User: The target is an oxidoreductase-like domain-containing protein from Gammaproteobacteria, possibly a single domain of it: MKPDVRIAMQQFIDQARETFPFGRPEAEVCNGPCDGCSMKLLAFLETELDDWESRIASGDRPGLAEFSRLMRTSRKIARVLHRGGLMDALPDR

The starting design is a 66-residue minibinder: DEEEEVKELRKKLSEAKEEAEDEDEFIEEGVEYVIRFAQQNDGSFAAFISALEVLEKMIEEFEKKN

Co-folded model of the target and the binder:
Amino acid sequence: MKPDVRIAMQQFIDQARETFPFGRPEAEVCNGPCDGCSMKLLAFLETELDDWESRIASGDRPGLAEFSRLMRTSRKIARVLHRGGLMDALPDR
Amino acid sequence: DEEEEVKELRKKLSEAKEEAEDEDEFIEEGVEYVIRFAQQNDGSFAAFISALEVLEKMIEEFEKKN
Repeated sequence: MKPDVRIAMQQFIDQARETFPFGRPEAEVCNGPCDGCSMKLLAFLETELDDWESRIASGDRPGLAEFSRLMRTSRKIARVLHRGGLMDALPDR
Repeated sequence: DEEEEVKELRKKLSEAKEEAEDEDEFIEEGVEYVIRFAQQNDGSFAAFISALEVLEKMIEEFEKKN
């Protein structure tokens, strides 16, 4: 069985969905006045992940550049969320 | 210490980079290490982001060589 980067991308997507608060209501992510940047960045990342999930399901194979860009984007968004305190409000368990 | 865990991850990723026959093999193994690292740290946000930083740098180095 050959290694498959589509499987690797799916695994990354699954982990990112578990790590970032995509499924939370705006009220939980935006305590009080909504921080439009944080919600827009989350929506952007979720869209990118959904887009890649569809592309790999149709047979696209992500390369190193695509993985690097996606990982960098995820890391930058994580820093914004952390500075806004949003990640501190997420339940641990 | 978390710094020691990151050094070990960097070593494993560097070994995967040198052992991979092509970029597809490197990506698959590298992502596996990142996810394993995050899960070993209870899926913590910080652990996942730190592992991504290491893999991202290794990918950039791999692309420049090729």

How does it sit?

Expert: Nothing here is measured in a lab; structures and outcomes alike are computed. The binder's second and third helices meet the target. Binder Ile27 and Val31 rest against target Phe67, binder Phe48 and Leu52 against target Phe12, and binder Phe45 near target Phe20. Binder Glu56 and Glu60 form salt bridges with target Arg75 and Arg72, respectively.

User: Call the best design so far the parent. The first candidate changes the binder by p.Ala38Ile and p.Glu63Lys. Ala38 grazes target Gln15; Glu63 touches target Leu64 and hydrogen-bonds to Ala65's backbone. Would you keep it or drop it?

Expert: Keep it as the new parent; predicted binding improves. Ile38 packs against target Gln15, while Lys63 retains target Leu64 but loses the hydrogen bond. Binder Phe48 also gains target Ser74 and Ala78. Fuller packing may help, though neither change is tested alone.

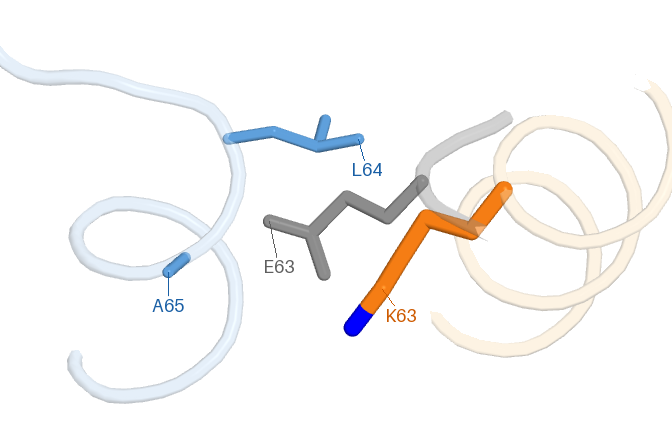
The p.Glu63Lys change beside target Leu64 and Ala65, with the old side chain gray, the new one orange and target residues blue. Dashes in these pictures mark polar contacts in a single prediction; only those that persist from model to model count as bonds in the text.

User: Next come p.Glu28Gln, p.Glu32Tyr, p.Ile35Val and p.Phe45Leu. Glu28 touches target Pro3, Glu32 nothing steadily, Ile35 target Gln11, and Phe45 target Thr19, Phe20, Ala78, Leu81 and His82. How does this candidate fare?

Expert: It is predicted to fare better and becomes the parent. Gln28 adds a hydrogen bond to target Asp4's backbone, Val35 moves to target Gln15, and Tyr32 stays unengaged. Leu45 keeps the same packing partners, suggesting that this pocket needs no aromatic ring. The credit cannot be divided.

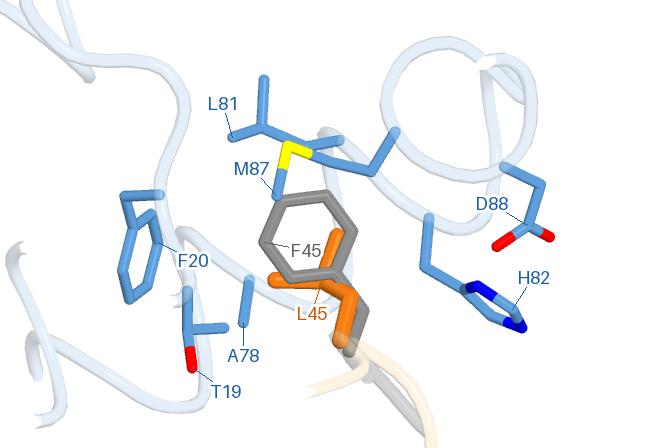
The p.Phe45Leu change among target Thr19, Phe20, Ala78, Leu81 and His82.

User: Is complex formation favoured by p.Val35Tyr, p.Ser44Thr, p.Phe48Trp and p.Ile59Tyr? Val35 touches target Gln15, Ser44 grazes target Thr19, Phe48 nestles among target Phe12, Phe20 and Ala78, and Ile59 meets target Leu64 and Ser68.

Expert: It is strongly disfavoured in the prediction, so the parent stays. The binder repositions, with Trp48 toward target Ala8 and Phe67, and Tyr35 hydrogen-bonding to target Gln11. The added bulk probably overfills the original interface.

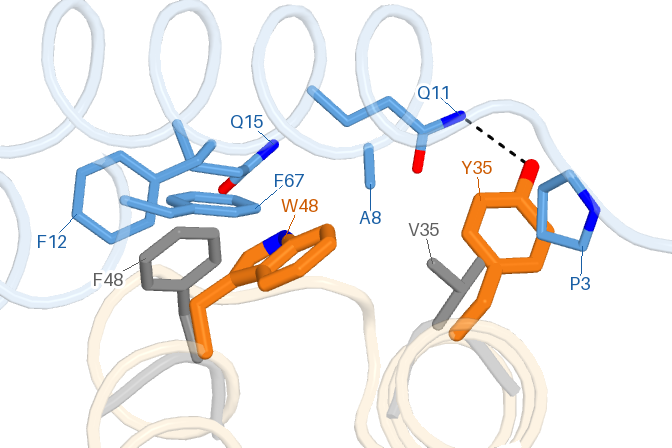
The p.Phe48Trp and p.Val35Tyr changes near target Gln11, Phe12 and Phe67, with the parent overlaid.

User: Consider p.Ile38Ser, p.Leu45Tyr, p.Ala46Thr and p.Leu52Phe. Ile38 touches target Gln15, Leu45 fills the target's Phe20 pocket, Ala46 grazes target His82, and Leu52 meets target Phe12, Met71 and Arg75. Keep or drop?

Expert: Drop it; predicted binding suffers badly. In an altered pose, Tyr45 hydrogen-bonds to target Ser74, Phe52 leaves target Phe12, and Ser38 hardly reaches target Gln15. The rings may fit poorly where the leucines sit.

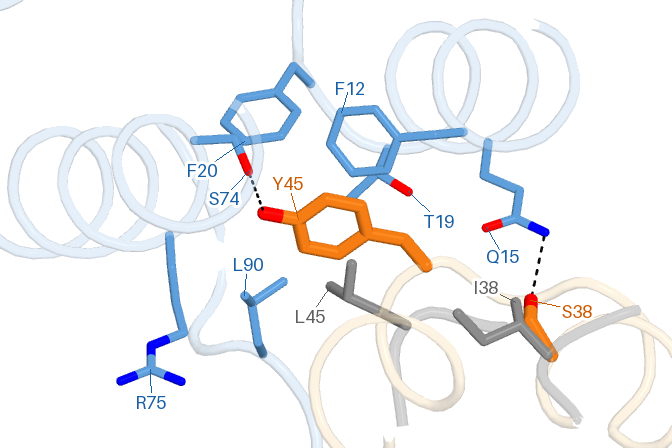
The p.Leu45Tyr and p.Ile38Ser changes near target Gln15, Phe20 and Ser74, with the parent overlaid.

User: How do p.Val31Gly and p.Gly43Ala fare? Val31 touches target Ala8, Phe12 and Phe67, and Gly43's backbone hydrogen-bonds to target Thr19.

Expert: They are predicted to fare worse and are set aside. Gly31 only brushes target Met71, while Ala43 keeps the backbone bond and adds target Glu18. Glycine likely leaves a hydrophobic gap and may loosen the helix.

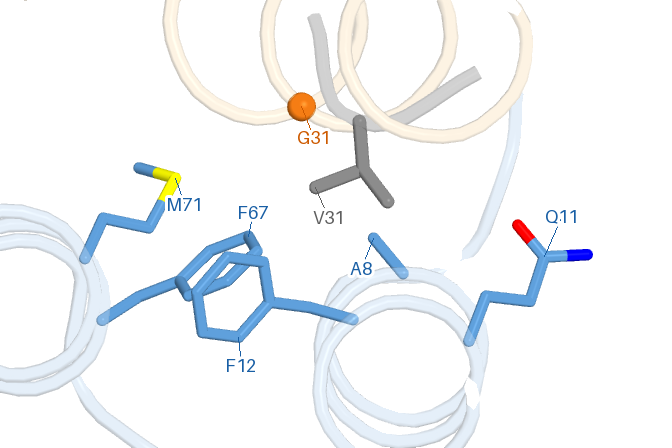
The p.Val31Gly change beside target Ala8, Phe12 and Phe67.

User: Do p.Asp24Tyr, p.Phe48Ser, p.Ile49Tyr and p.Glu56Tyr favour the complex? Asp24 pairs with target Arg61 and Glu56 with target Arg75; Phe48 and Ile49 both touch target Ala78.

Expert: Predicted formation is about unchanged, and the parent stays. The binder sits differently, with Ser48 and Tyr49 against target Phe12 and Met71, Tyr56 against target Leu64, and Tyr24 free. New packing may offset the lost salt bridges, which says little about what the original pose tolerates.

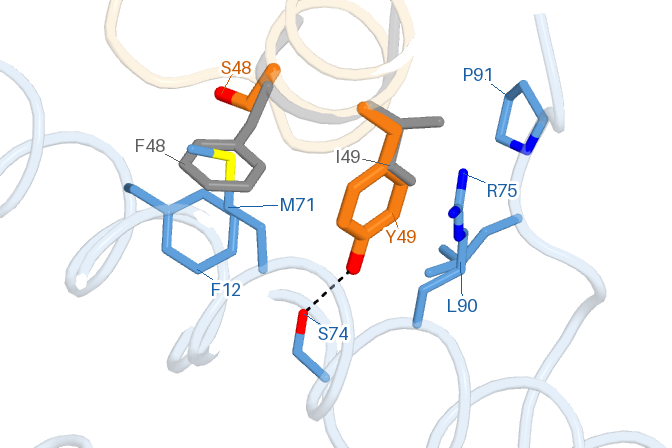
The p.Ile49Tyr and p.Phe48Ser changes near target Phe12, Met71 and Ser74, with the parent overlaid.

User: Take p.Val31Lys, p.Leu52Lys, p.Glu56Tyr and p.Phe62Leu. Val31 and Leu52 share target Phe12, Glu56 pairs with target Arg75, and Phe62 touches target Leu64. Would you keep this candidate?

Expert: Drop it; predicted binding suffers greatly, and no reliable arrangement emerges. Burying charged lysines against a hydrophobic surface is a plausible cause.

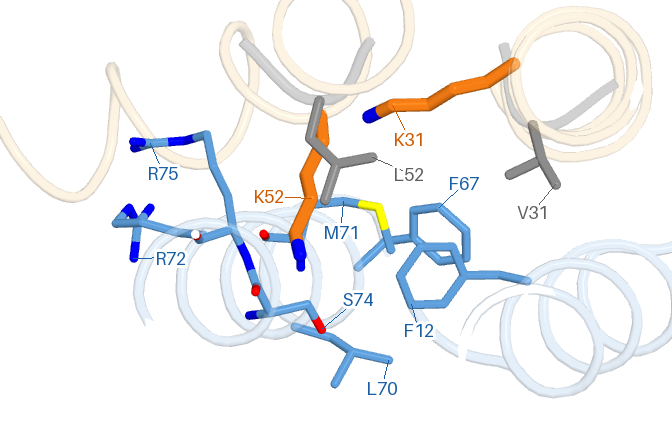
The p.Leu52Lys and p.Val31Lys changes, laid onto the parent's pose, near target Phe12, Phe67 and Met71.

User: How do p.Ile27Tyr and p.Ile49Asp compare with the parent? Ile27 touches target Val5, Leu64 and Phe67; Ile49 touches target Ala78, Arg79 and His82.

Expert: They fare far worse in the prediction and are discarded. The binder cannot be placed with confidence. Tyrosine may crowd a snug site, while aspartate gives up nonpolar surface.

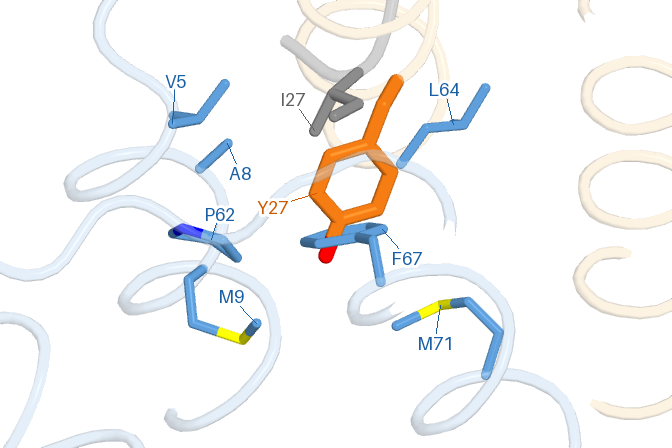
The p.Ile27Tyr change, laid onto the parent's pose, near target Val5, Leu64 and Phe67.

User: Is formation favoured or disfavoured by p.Gln39Arg and p.Ala46Gln? Gln39 hydrogen-bonds to target Gln15, and Ala46 grazes target His82.

Expert: Neither; predicted formation hardly shifts, and the parent stands. Arg39 forms a salt bridge with target Glu18, and Gln46 hydrogen-bonds to target His82. Such polar contacts may only repay the cost of shedding water.

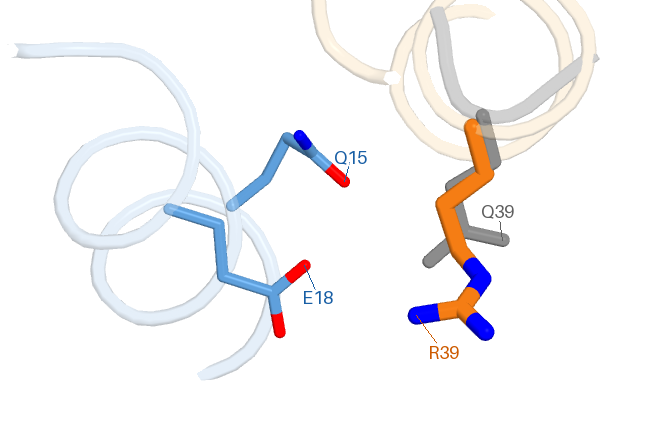
The p.Gln39Arg change beside target Gln15 and Glu18.

User: Would you keep p.Glu53Ile with p.Phe62His? Glu53 touches target Arg75 and pairs with target Arg79; Phe62 rests on target Leu64.

Expert: Drop them; predicted binding suffers. Ile53 still touches target Arg75 but cannot form a salt bridge, and His62 scarcely reaches target Leu64. Binder Ile59 and Lys63 lose contacts too. Both lost charge pairing and looser packing could contribute.

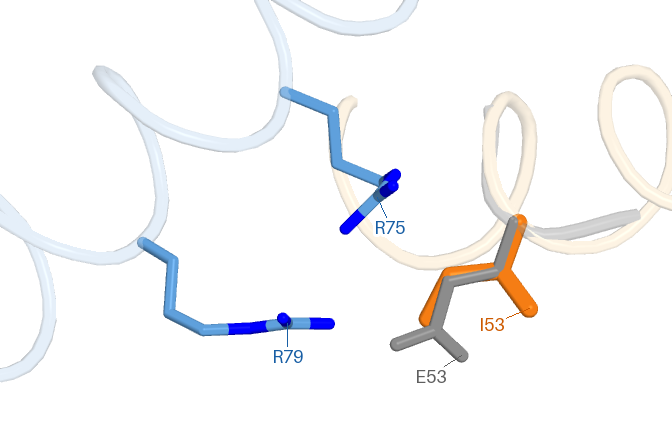
The p.Glu53Ile change beside target Arg75 and Arg79.

User: How do p.Val31Phe, p.Leu52Lys, p.Glu53Asp and p.Glu56Tyr fare? Val31 and Leu52 meet target Phe12, while the glutamates pair with target Arg79 and Arg75.

Expert: Far worse, by prediction, so the parent remains. There is no dependable pose to read contacts from, but crowding at binder position 31 and a buried charge at 52 are reasonable suspects.

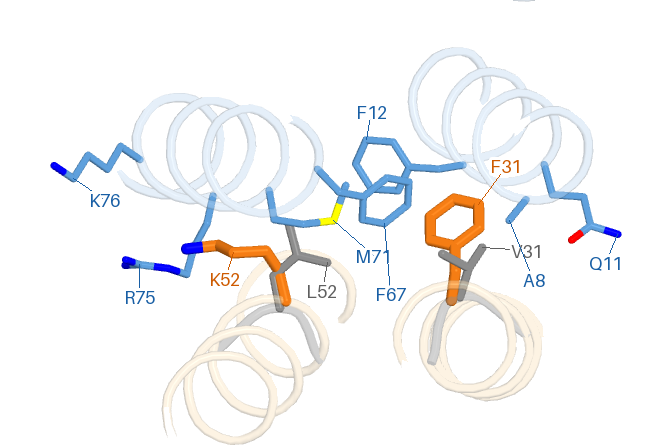
The p.Val31Phe and p.Leu52Lys changes, laid onto the parent's pose, near target Ala8, Phe12 and Met71.

User: Do p.Val35Thr, p.Ile49Ala, p.Glu56Ala and p.Glu60Phe favour formation? Val35 touches target Gln15, Ile49 target Ala78, Arg79 and His82, and Glu56 target Met71, Arg72 and Arg75. Glu60 has no steady partner.

Expert: They are predicted to disfavour it and are not kept. Thr35 retains target Gln15, but Ala49 makes only glancing contact, and Ala56 and Phe60 engage nothing consistently. The alanines probably sacrifice useful packing and a salt bridge.

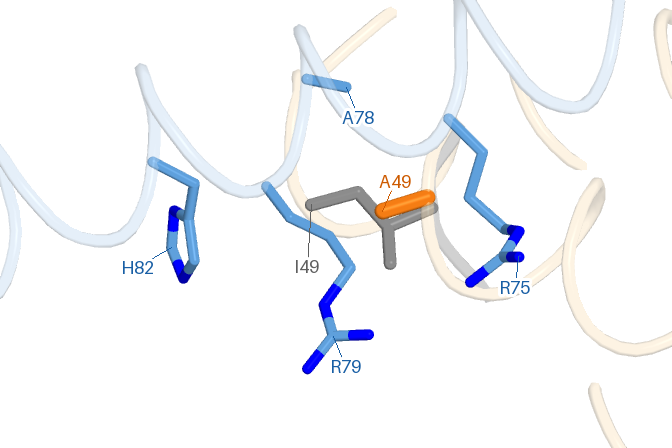
The p.Ile49Ala change beside target Arg75, Ala78, Arg79 and His82.

User: Keep or drop p.Ile49Trp with p.Leu52Trp? Ile49 lies by target Ala78, and Leu52 by target Phe12 and Met71.

Expert: Drop them; predicted binding falls sharply. The binder shifts, with Trp49 hydrogen-bonding to target Ser74 and Trp52 to target Ser68. Both rings pack extensively, but they seem too large for the parent's fit.

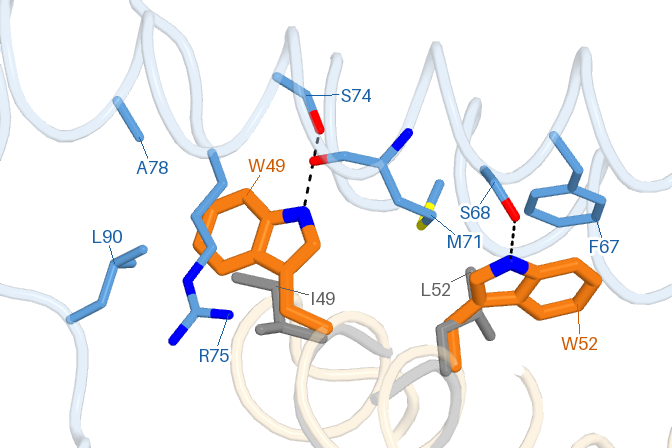
The p.Ile49Trp and p.Leu52Trp changes near target Ser68, Met71 and Ser74, with the parent overlaid.

User: How do p.Asp24Phe, p.Phe26Tyr, p.Ile27Met and p.Val31Phe fare? Asp24 pairs with target Arg61, Phe26 grazes target Leu64, and Ile27 and Val31 share target Phe67.

Expert: They are predicted to fare far worse, leaving the parent in place. In a different pose, Phe24 and Tyr26 disengage, Met27 keeps only target Leu64, and Phe31 takes over binder Ile27's former site. Its ring may push the helix out of register.

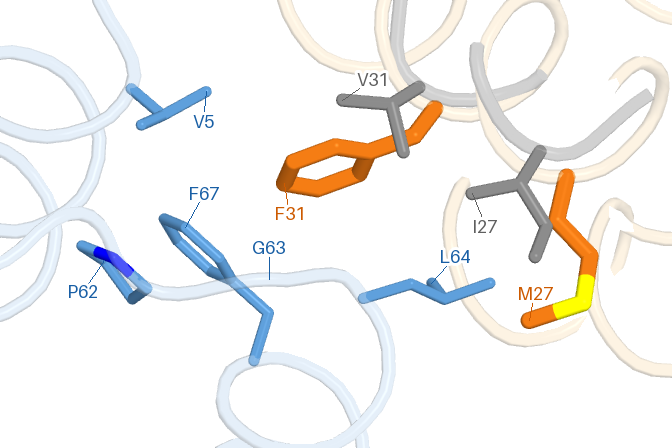
The p.Val31Phe and p.Ile27Met changes near target Val5, Leu64 and Phe67, with the parent overlaid.

User: Is formation favoured by p.Asp1Ser, p.Gly43Asn, p.Glu53Asp and p.Glu56Asp? Asp1 has no steady partner, Gly43's backbone bonds to target Thr19, Glu53 pairs with target Arg79, and Glu56 with target Arg75.

Expert: It is favoured in the prediction, and this candidate becomes the parent. Asp53 bridges target Arg75 and Arg79, Asp56 bridges target Arg72 and Arg75, and binder Glu60 regains target Arg72. Asn43 keeps the backbone bond and replaces binder Gln39 in hydrogen-bonding to target Gln15; Ser1 stays free. Shorter acids may suit the arginine row, though Asn43 could also contribute.

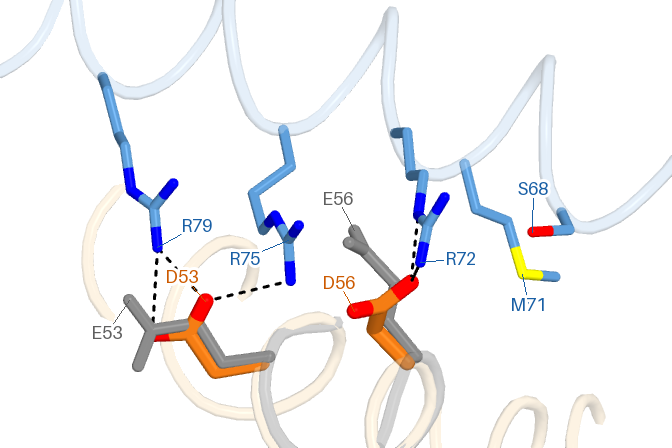
The p.Glu56Asp and p.Glu53Asp changes beside target Arg72, Arg75 and Arg79.

User: Would you keep p.Ile27Thr, p.Leu52Ile, p.Leu55Asp and p.Asp56Leu? Ile27 touches target Leu64 and Phe67, both leucines touch target Met71, and Asp56 bridges target Arg72 and Arg75.

Expert: Drop them; predicted binding suffers severely, with no trustworthy placement. The likely problem is mismatched chemistry: polar groups face hydrophobic patches, while leucine faces the arginines.

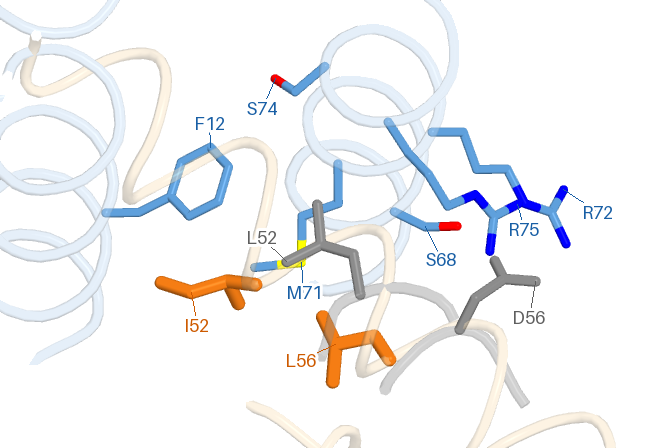
The p.Leu52Ile and p.Asp56Leu changes, laid onto the parent's pose, near target Met71, Arg72 and Arg75.

User: Which design is best overall, and what does this target want?

Expert: The best carries p.Asp1Ser, p.Glu28Gln, p.Glu32Tyr, p.Ile35Val, p.Ala38Ile, p.Gly43Asn, p.Phe45Leu, p.Glu53Asp, p.Glu56Asp and p.Glu63Lys. It has a confidently modelled interface and is predicted to bind far better than the start.

Its sequence is: SEEEEVKELRKKLSEAKEEAEDEDEFIQEGVYYVVRFIQQNDNSLAAFISALDVLDKMIEEFKKKN

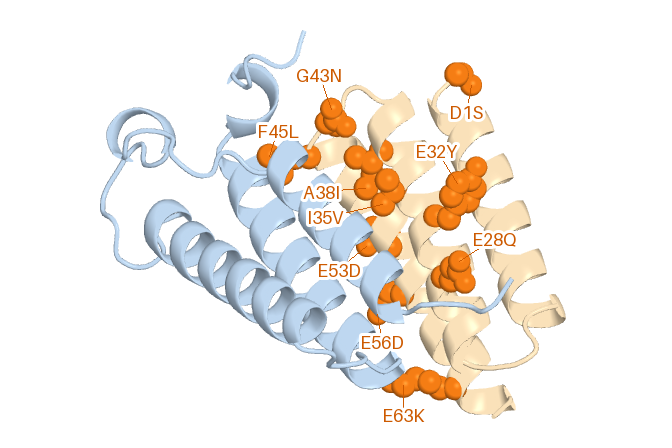
The whole final complex, with the target pale blue, the binder pale orange and side chains that differ from the start as orange spheres.

The predictions favour medium-sized aliphatic side chains at binder positions 27, 31, 45, 49 and 52. Together with binder Phe48 and Leu55, they cover the target's hydrophobic strip from Leu64 and Phe67, past Phe12 and Met71, to Phe20 and Ala78. Binder Ile59 and Phe62 close over target Leu64.

Alongside that strip, the favoured design sets binder Asp53, Asp56 and Glu60 against target Arg72, Arg75 and Arg79, binder Asp24 against target Arg61, and binder Ile38 and Asn43 against target Gln15.

Because the changes come in groups, each position's preference is an inference. The predictions generally discourage bulkier rings or charges within the hydrophobic face, trimming that face to glycine or alanine, and removing the acids opposite the arginines.